# Mutating a nanobody against the KfrA N-terminal domain

The target is the KfrA N-terminal DNA-binding domain-containing protein from Sphingomonadaceae.

Target sequence: MTDALTPQECLERARMHERLASTTADASARTMHQAMASEFRRRAEAGSSGPAQRPGTPVVEMVQPVQ

Starting nanobody, numbered sequentially along its chain: QWQLVESGGGLVQAGGSLRLSCTASGFTFSRRYMGWYRQTAGNEREWVAFITIEGVKVYADSVEGRFTISRDNAKNTVYLQMNSLKPEDTAVYYCAAVKDEYTVDRSRLYWGQGTPVTVSS

Modelled complex:
């Protein structure tokens, strides 16, 4: 089910991926880390400050159990 | 020691669907970020999707809304469901696993052998 990260854990993951994106020379890795950072920041915001979701921003579909 | 074996590739018409599978062995699958990349001849590999140990999924813009990554930790398998396929999706698709802990930037990816996908118009 929910291996749900707290908003604080999501921010830590986002910062980690932002740091990795800024230090890697591999363009493919940079793109992946940027995507991860954006998703973790979105999860942190959804869990902590407001429930507002904007069109075009991916909605997290992680309501089912982790297999 | 680490093995990743992809399957499910083939020839499909545009608009069609394929499901790729990647079975892993030799490491603790449930503790690794898993992903898919693709490569056309003469080009560098392109990231397609990743899934975290918590099940968080991220996609490249070119495939979002059409592809779905998932994992089954009991079977040590990651999947890529590819719908609404386009000729530009034609590539060799590679399964990837992060070698290091997900929080460590020392990571290098392990790759499978690749499974070719051809989308005809």
């Amino acid at each position: 089910m929910t291996d749900a990260l707290t908003p604080q854990e999501c921010l830590e993951r986002a910062r980690m991926h932002e740091r990795l994106a800024s230090t890697t020379a591999d363009a493919s890795a940079r793109t992946m880390h940027q995507a991860m950072a954006s998703e973790f920041r979105r999860r942190a915001e959804a869990g902590s400050s407001g429930p507002a979701q904007r069109p075009g921003t991916p909605v997290v579909e992680m309501v089912q159990p982790v297999q | 020691q680490w093995q990743l074996v992809e399957s499910g590739g083939g020839l499909v018409q545009a608009g069609g669907s394929l499901r790729l599978s990647c079975t892993a062995s030799g490491f603790t699958f449930s503790r690794r970020y898993m992903g898919w990349y693709r490569q056309t001849a003469g080009n560098e590999r392109e990231w397609v999707a990743f899934i975290t140990i918590e099940g968080v999924k991220v996609y490249a813009d070119s495939v979002e809304g059409r592809f779905t990554i998932s994992r089954d930790n009991a079977k040590n398998t990651v999947y890529l469901q590819m719908n609404s396929l386009k000729p530009e999706d034609t590539a060799v698709y590679y399964c990837a696993a992060v070698k290091d802990e997900y929080t460590v930037d020392r990571s290098r990816l392990y790759w499978g052998q690749g499974t070719p996908v051809t989308v005809s118009s």

All structures and binding outcomes described here are computed predictions rather than measurements.

## 1. E54V

The computed result for E54V is roughly unaltered binding. In the binder's CDR2, E54 forms a salt bridge with target R13 and touches target L5, but also lies against the target's acidic D3. Valine keeps no steady contact, and the pose shifts, with binder D105 gaining a hydrogen bond to target T24 while nearing target D26. Attractions and repulsions may roughly cancel. The starting design remains the incumbent, the best so far.

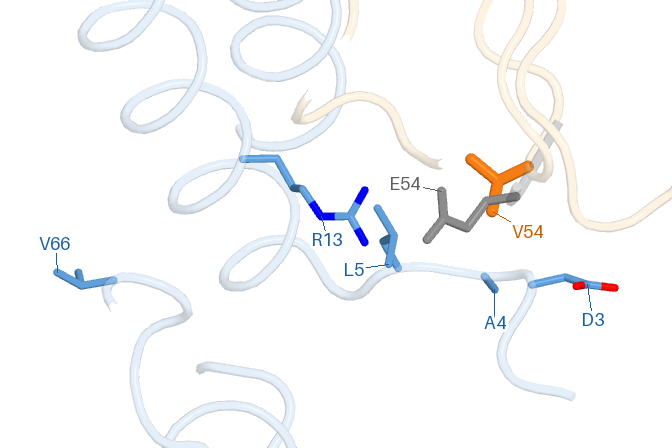
E54V near target D3, L5 and R13, with the old side chain in gray, the new one in orange and target residues in blue. Dashes in these pictures mark polar contacts in a single prediction; only those that persist from model to model count as bonds in the text.

## 2. Y33D, T52F, E54V, V56F

Here Y33D, T52F, E54V and V56F are examined together, and predicted binding is diminished. In the incumbent, Y33 in CDR1 and E54 engage target R13, T52 rests on target M36, and V56 meets target F40 and R43. The mutant cannot be placed reliably. Losing those partners of R13 while adding bulky rings may be responsible, but no single mutation can be blamed.

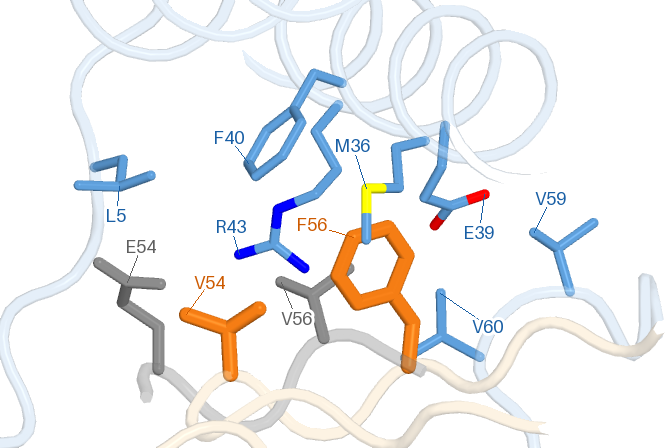
V56F and E54V beside target L5, M36, E39, F40 and R43.

## 3. F50I, V56T, V58E, Y102F

Against the incumbent, the design with F50I, V56T, V58E and Y102F is predicted to be worse. No dependable pose emerges, so only the old contacts offer clues. Binder F50, V56 and V58 cover a largely nonpolar helical surface that includes target M32, A35, M36 and F40. Smaller or more polar residues may suit it poorly, and E58 could repel target E39. Y102F also removes the hydroxyl available for hydrogen bonding to target R13.

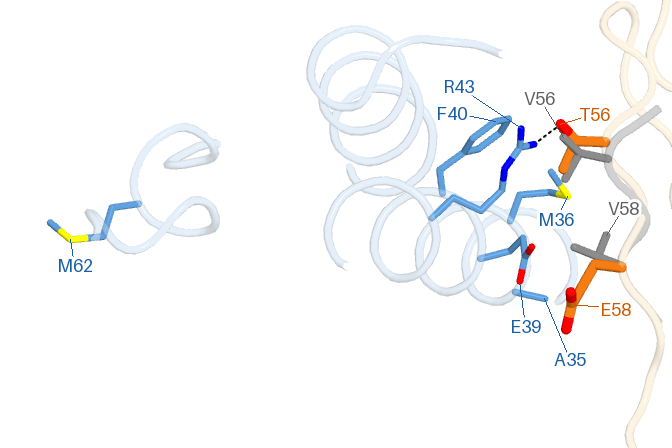
V56T and V58E with target A35, M36, E39, F40 and R43.

## 4. R31S

The modelled effect of R31S is neutral for binding. Neither arginine nor serine at this CDR1 position holds a contact with the target, which fits the indifference to size and charge. The starting design is still the incumbent.

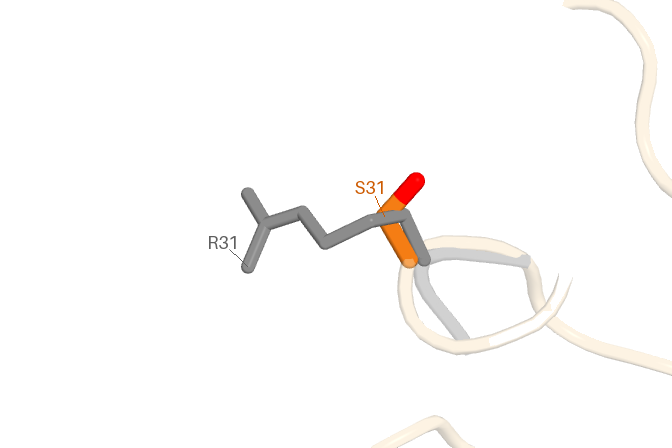
R31S, with no target residue near enough to draw.

## 5. R31S, S107E

With R31S and S107E in place, the nanobody is expected to bind better. Neither position makes steady contact before or after. Elsewhere, binder E101 gains a salt bridge to target R13 and contact with target H17, and binder D105 hydrogen-bonds to target T24, while binder Y33 leaves target M36.

Because R31S alone is neutral, the gain points to S107E, alone or in concert with S31. It may act indirectly, by changing how CDR3 sits. Both mutations are carried forward.

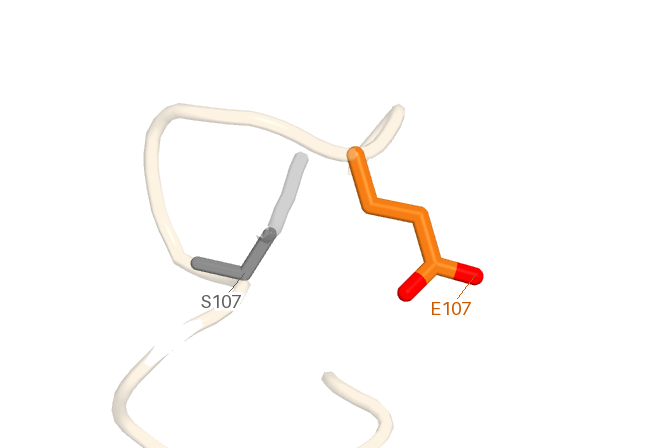
S107E, with no target residue within drawing range.

## 6. V56I, E101R

With V56I and E101R, predicted binding holds steady. Isoleucine keeps the contacts with target F40 and R43 but not E39. The charge reversal in CDR3 replaces the salt bridge to target R13 with neighboring positive charges, while binder V104 gains contact with target H33. Either that bridge contributes little or the other changes offset its loss. Neither mutation is kept.

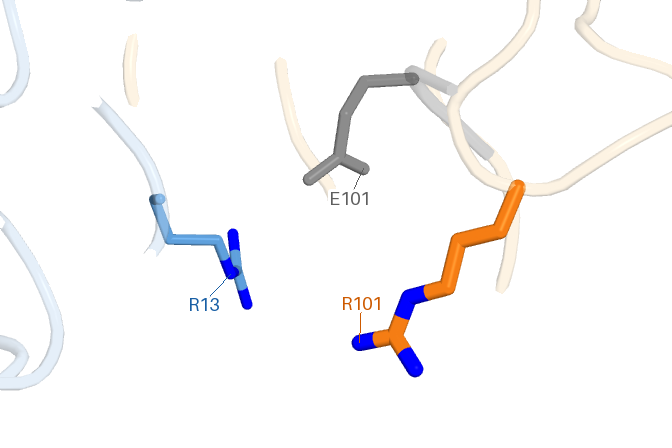
E101R near target R13, with the old binder superimposed on the new pose.

## 7. Y33W, F50G, V58L, Y59F

The computed result for Y33W, F50G, V58L and Y59F is far weaker binding, and the complex has no trustworthy geometry. In the incumbent, F50 covers target M32 and M36, so glycine could leave a cavity. Tryptophan replaces a hydrogen-bond partner of target R13, leucine reshapes the side chain facing target A35, M36 and E39, and Y59F alters a residue that only grazes A35. These effects cannot be separated.

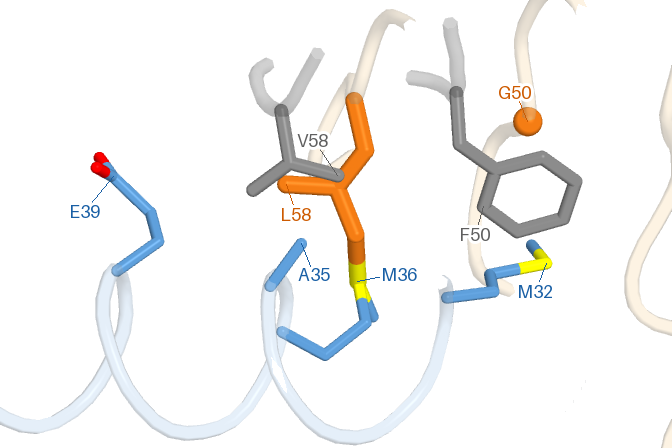
V58L and F50G with target M32, A35, M36 and E39.

## 8. T52S, V98E, K99R, R108S

This design combines T52S, V98E, K99R and R108S, which enhance modelled binding. Serine keeps threonine's contact with target M36, and the three CDR3 positions have no lasting contact in either form. Binder Y33 moves its hydrogen bond from target R13 to H17 and settles against H17 and M36. Meanwhile, binder F50 loses target M36 and binder V58 loses target E39.

The repositioned tyrosine or the more negative CDR3 might help, but the credit belongs to the group. All four mutations enter the incumbent.

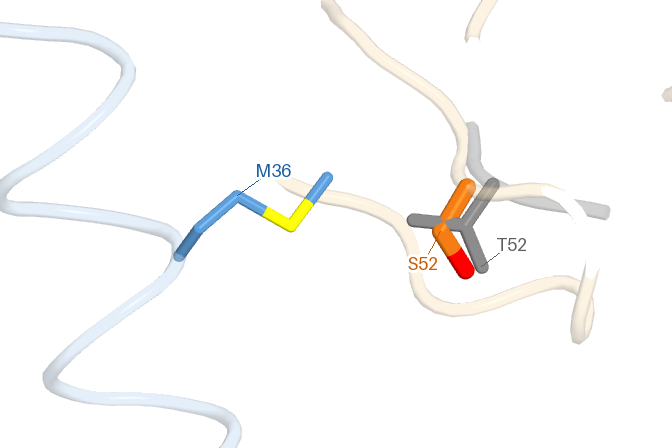
T52S beside target M36.

## 9. Y33Q

Compared with the incumbent, Y33Q is predicted to be worse. Tyrosine hydrogen-bonds to target H17 and lies against H17 and M36, whereas glutamine only brushes them. Binder F50 regains target M36, and binder R106 loses target S28. Although glutamine can form hydrogen bonds, it lacks a broad, rigid ring, which this site appears to reward. Y33 stays.

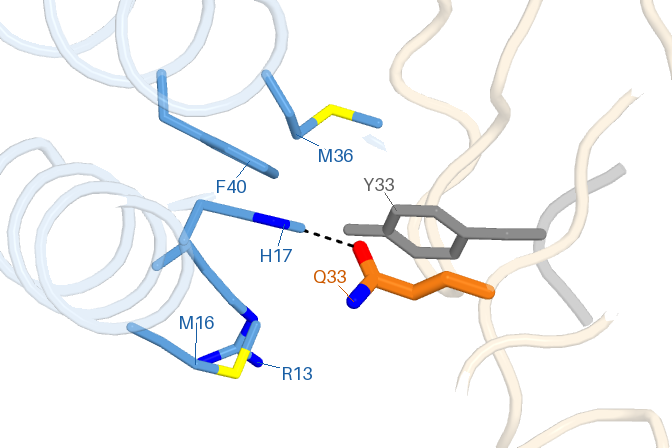
Y33Q among target R13, M16, H17, M36 and F40.

## 10. E101N

The predicted effect of E101N is favorable for binding. By now, binder E101 has lost its salt bridge and has no stable target partner. Asparagine only skims target L20, while binder Y102 loses contact with that leucine. Removing an unpaired charge near the interface may help, though the contacts explain little. E101N is carried forward.

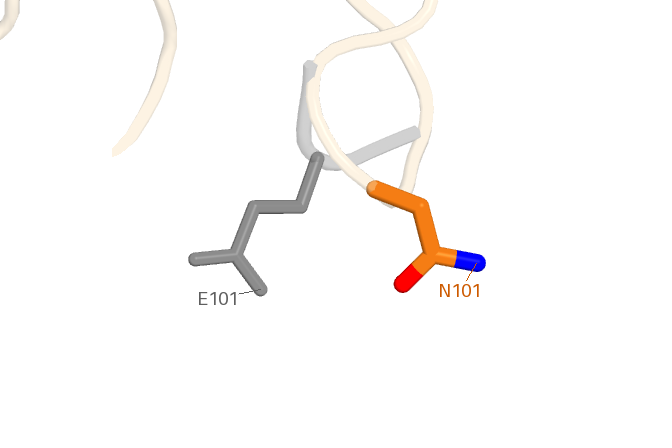
E101N, with no target residue close enough to show.

## 11. N101V

With N101V in place, the nanobody is expected to bind worse. The faint contact with target L20 disappears, and binder Y102 returns to it. Valine is nonpolar and branched near the backbone, so it may suit the CDR3 loop less well than asparagine, but the contacts give no firm explanation. N101 is retained.

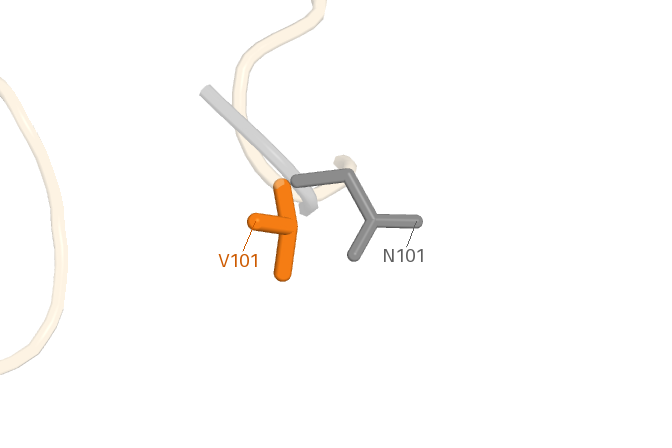
N101V, with no target residue near enough to appear.

## 12. V56L, Y102M

With V56L and Y102M, modelled binding weakens. Leucine meets the same target residues as valine: M36, E39, F40 and R43. Methionine keeps the contact with target M16 and adds L20. No lost contact accounts for the result, although a poorer fit or greater side-chain flexibility could. Touching more of the target need not improve a design.

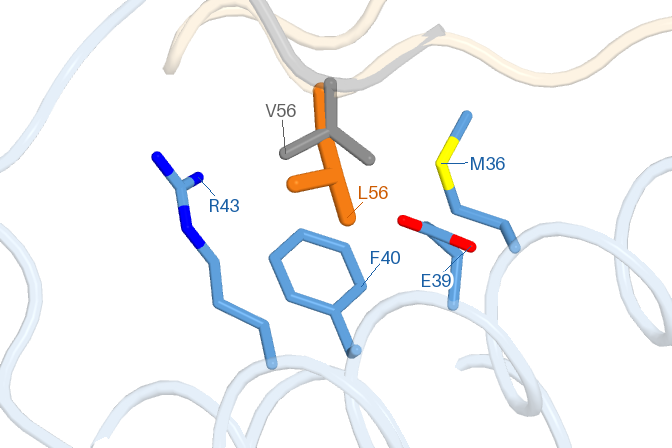
V56L against target M36, E39, F40 and R43.

## 13. S52W

The computed result for S52W is weaker binding. Serine sits against target M36, whereas tryptophan reaches target L5 and F40 instead. The backbone of binder G55 gains a hydrogen bond to target R43, but binder E54 loses target L5 and its salt bridge to R13, and binder V56 loses target E39. The large ring seems to displace its CDR2 neighbors, suggesting that a small residue fits better here.

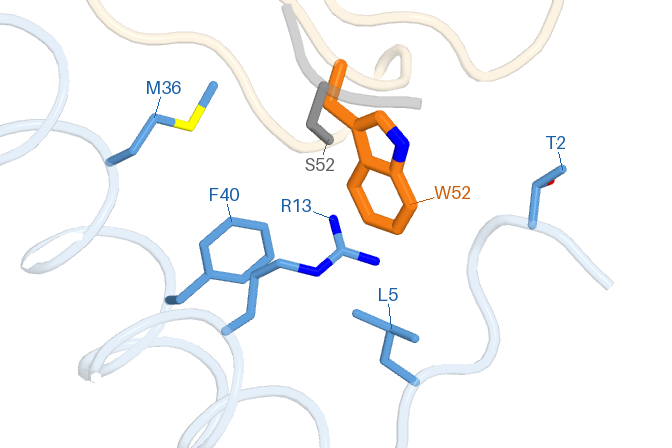
S52W with target T2, L5, R13, M36 and F40.

## 14. Y33A, V56I, E98S, R99K

Here Y33A, V56I, E98S and R99K are examined, and predicted binding is greatly diminished. Alanine gives up tyrosine's hold on target H17 and M36. Isoleucine preserves valine's partners, and binder positions 98 and 99 still make no steady contact. Other losses include the salt bridge from binder R106 to target D26. Given design 9, Y33A is a reasonable suspect, though it is not isolated here.

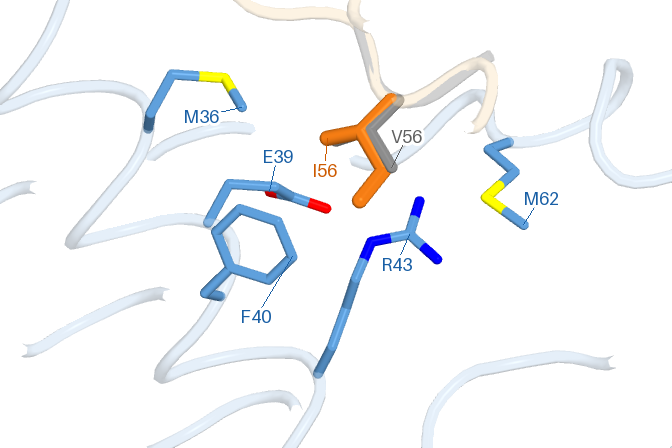
V56I near target M36, E39, F40 and R43, with the old binder overlaid on the new pose.

## 15. Y102T, V104W

Relative to the incumbent, Y102T with V104W is predicted to be far worse. In CDR3, V104 nestles among target A29, M32 and H33, while tryptophan retains only M32. Threonine loses target M16 and merely grazes L20. Binder Y33 also parts from target H17 and M36, despite new contacts at binder W47, F50 and V58. An oversized residue at 104 may pry this region open, though losing the ring at 102 could also matter.

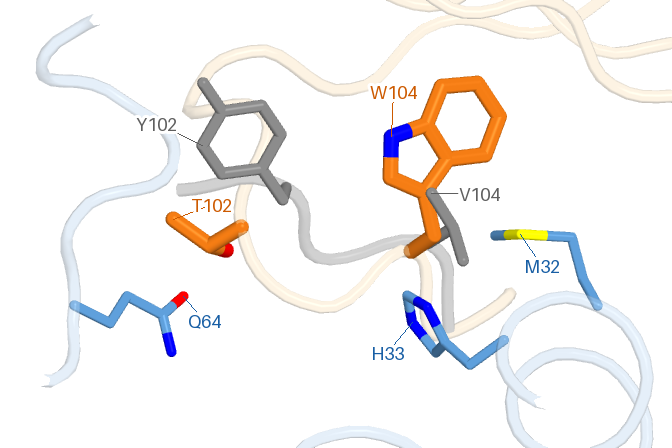
V104W and Y102T with target M32, H33 and Q64, the old binder laid over the new pose.

## 16. E54F, V104Y

The modelled effect of E54F with V104Y is strongly unfavorable for binding. The mutant's placement is too uncertain to read. Phenylalanine cannot keep the salt bridge to target R13, and tyrosine may crowd target A29, M32 and H33. Both designs with an aromatic residue at 104 fare badly, although each carries another mutation.

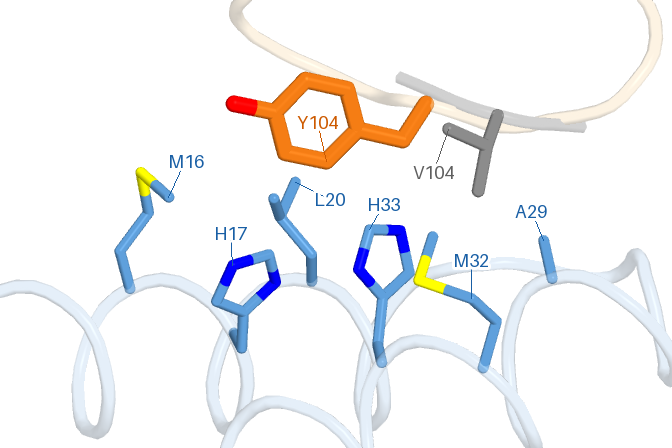
V104Y among target M16, H17, L20, A29, M32 and H33.

## 17. F50R, I51L, S52R, I53E

With F50R, I51L, S52R and I53E in CDR2, the nanobody is expected to bind far worse, and no reliable arrangement is found. The incumbent's I51 and I53 make only glancing contact, but its F50 and S52 lie on target M32 and M36, respectively. Burying long, charged arginines against those methionines would probably be costly.

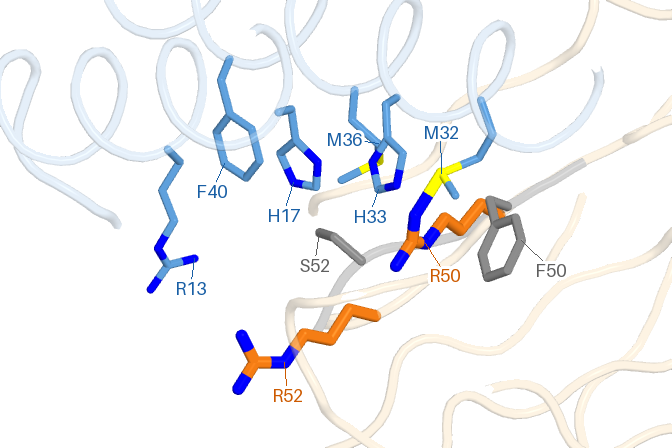
F50R and S52R with target R13, H17, M32, H33, M36 and F40.

## 18. V58I, D105T

With V58I and D105T, predicted binding weakens sharply. Isoleucine keeps target M32, A35 and M36 and adds E39. Threonine loses aspartate's hydrogen bond to target T24 and its contact with D26. The pose shifts: binder W47 gains contacts with target S28 and A35, but binder V104 leaves its niche entirely. Either the lost loop anchor or the extra bulk at 58 could cause this movement. The incumbent stands.

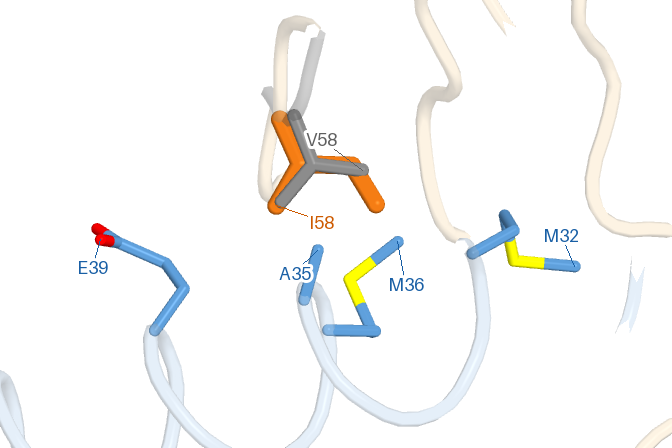
V58I beside target M32, A35, M36 and E39.

## The final design

Design 10 is the overall best, carrying R31S, T52S, V98E, K99R, E101N, S107E and R108S. It is predicted to bind far better than the starting nanobody, with moderate confidence in the modelled interface.

Final sequence: QWQLVESGGGLVQAGGSLRLSCTASGFTFSSRYMGWYRQTAGNEREWVAFISIEGVKVYADSVEGRFTISRDNAKNTVYLQMNSLKPEDTAVYYCAAERDNYTVDRESLYWGQGTPVTVSS

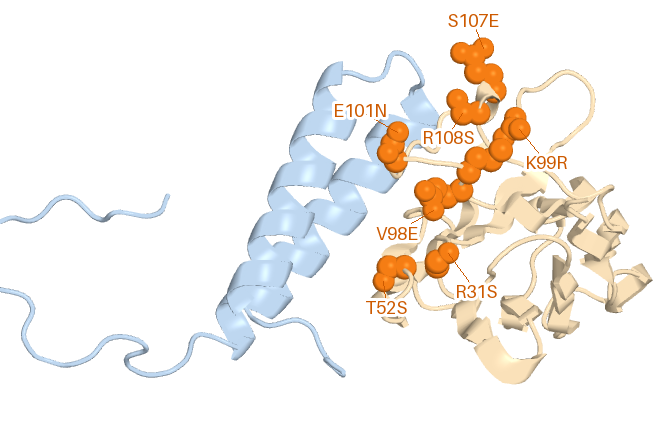
The whole final complex, with the target in pale blue, the binder in pale orange and side chains that differ from the start as orange spheres.

## What this target wants from a binder

The predictions favor a close-fitting, mostly nonpolar cover for the target helix bearing M32, M36 and F40. The binder supplies it with aromatic W47 in the framework and F50 in CDR2, a small S52, and compact valines at 56, 58 and 104. Tyrosine is favored at binder position 33, where it combines a hydrogen bond to target H17 with contact to target M36. Binder Y102 covers target M16.

Around this core, binder E54 pairs with target R13, although an early design tolerates its loss. Binder D105 and R106 hold the target loop at T24 and D26. The favored mutations lie mostly outside direct contact, giving a more acidic CDR3 overall with a neutral, polar N101.

The predictions most directly disfavor glutamine at binder position 33, tryptophan at 52 and valine at 101. Combined mutations also suggest avoiding aromatic bulk at 104, charged residues against the target's methionines, and removal of binder F50 or D105.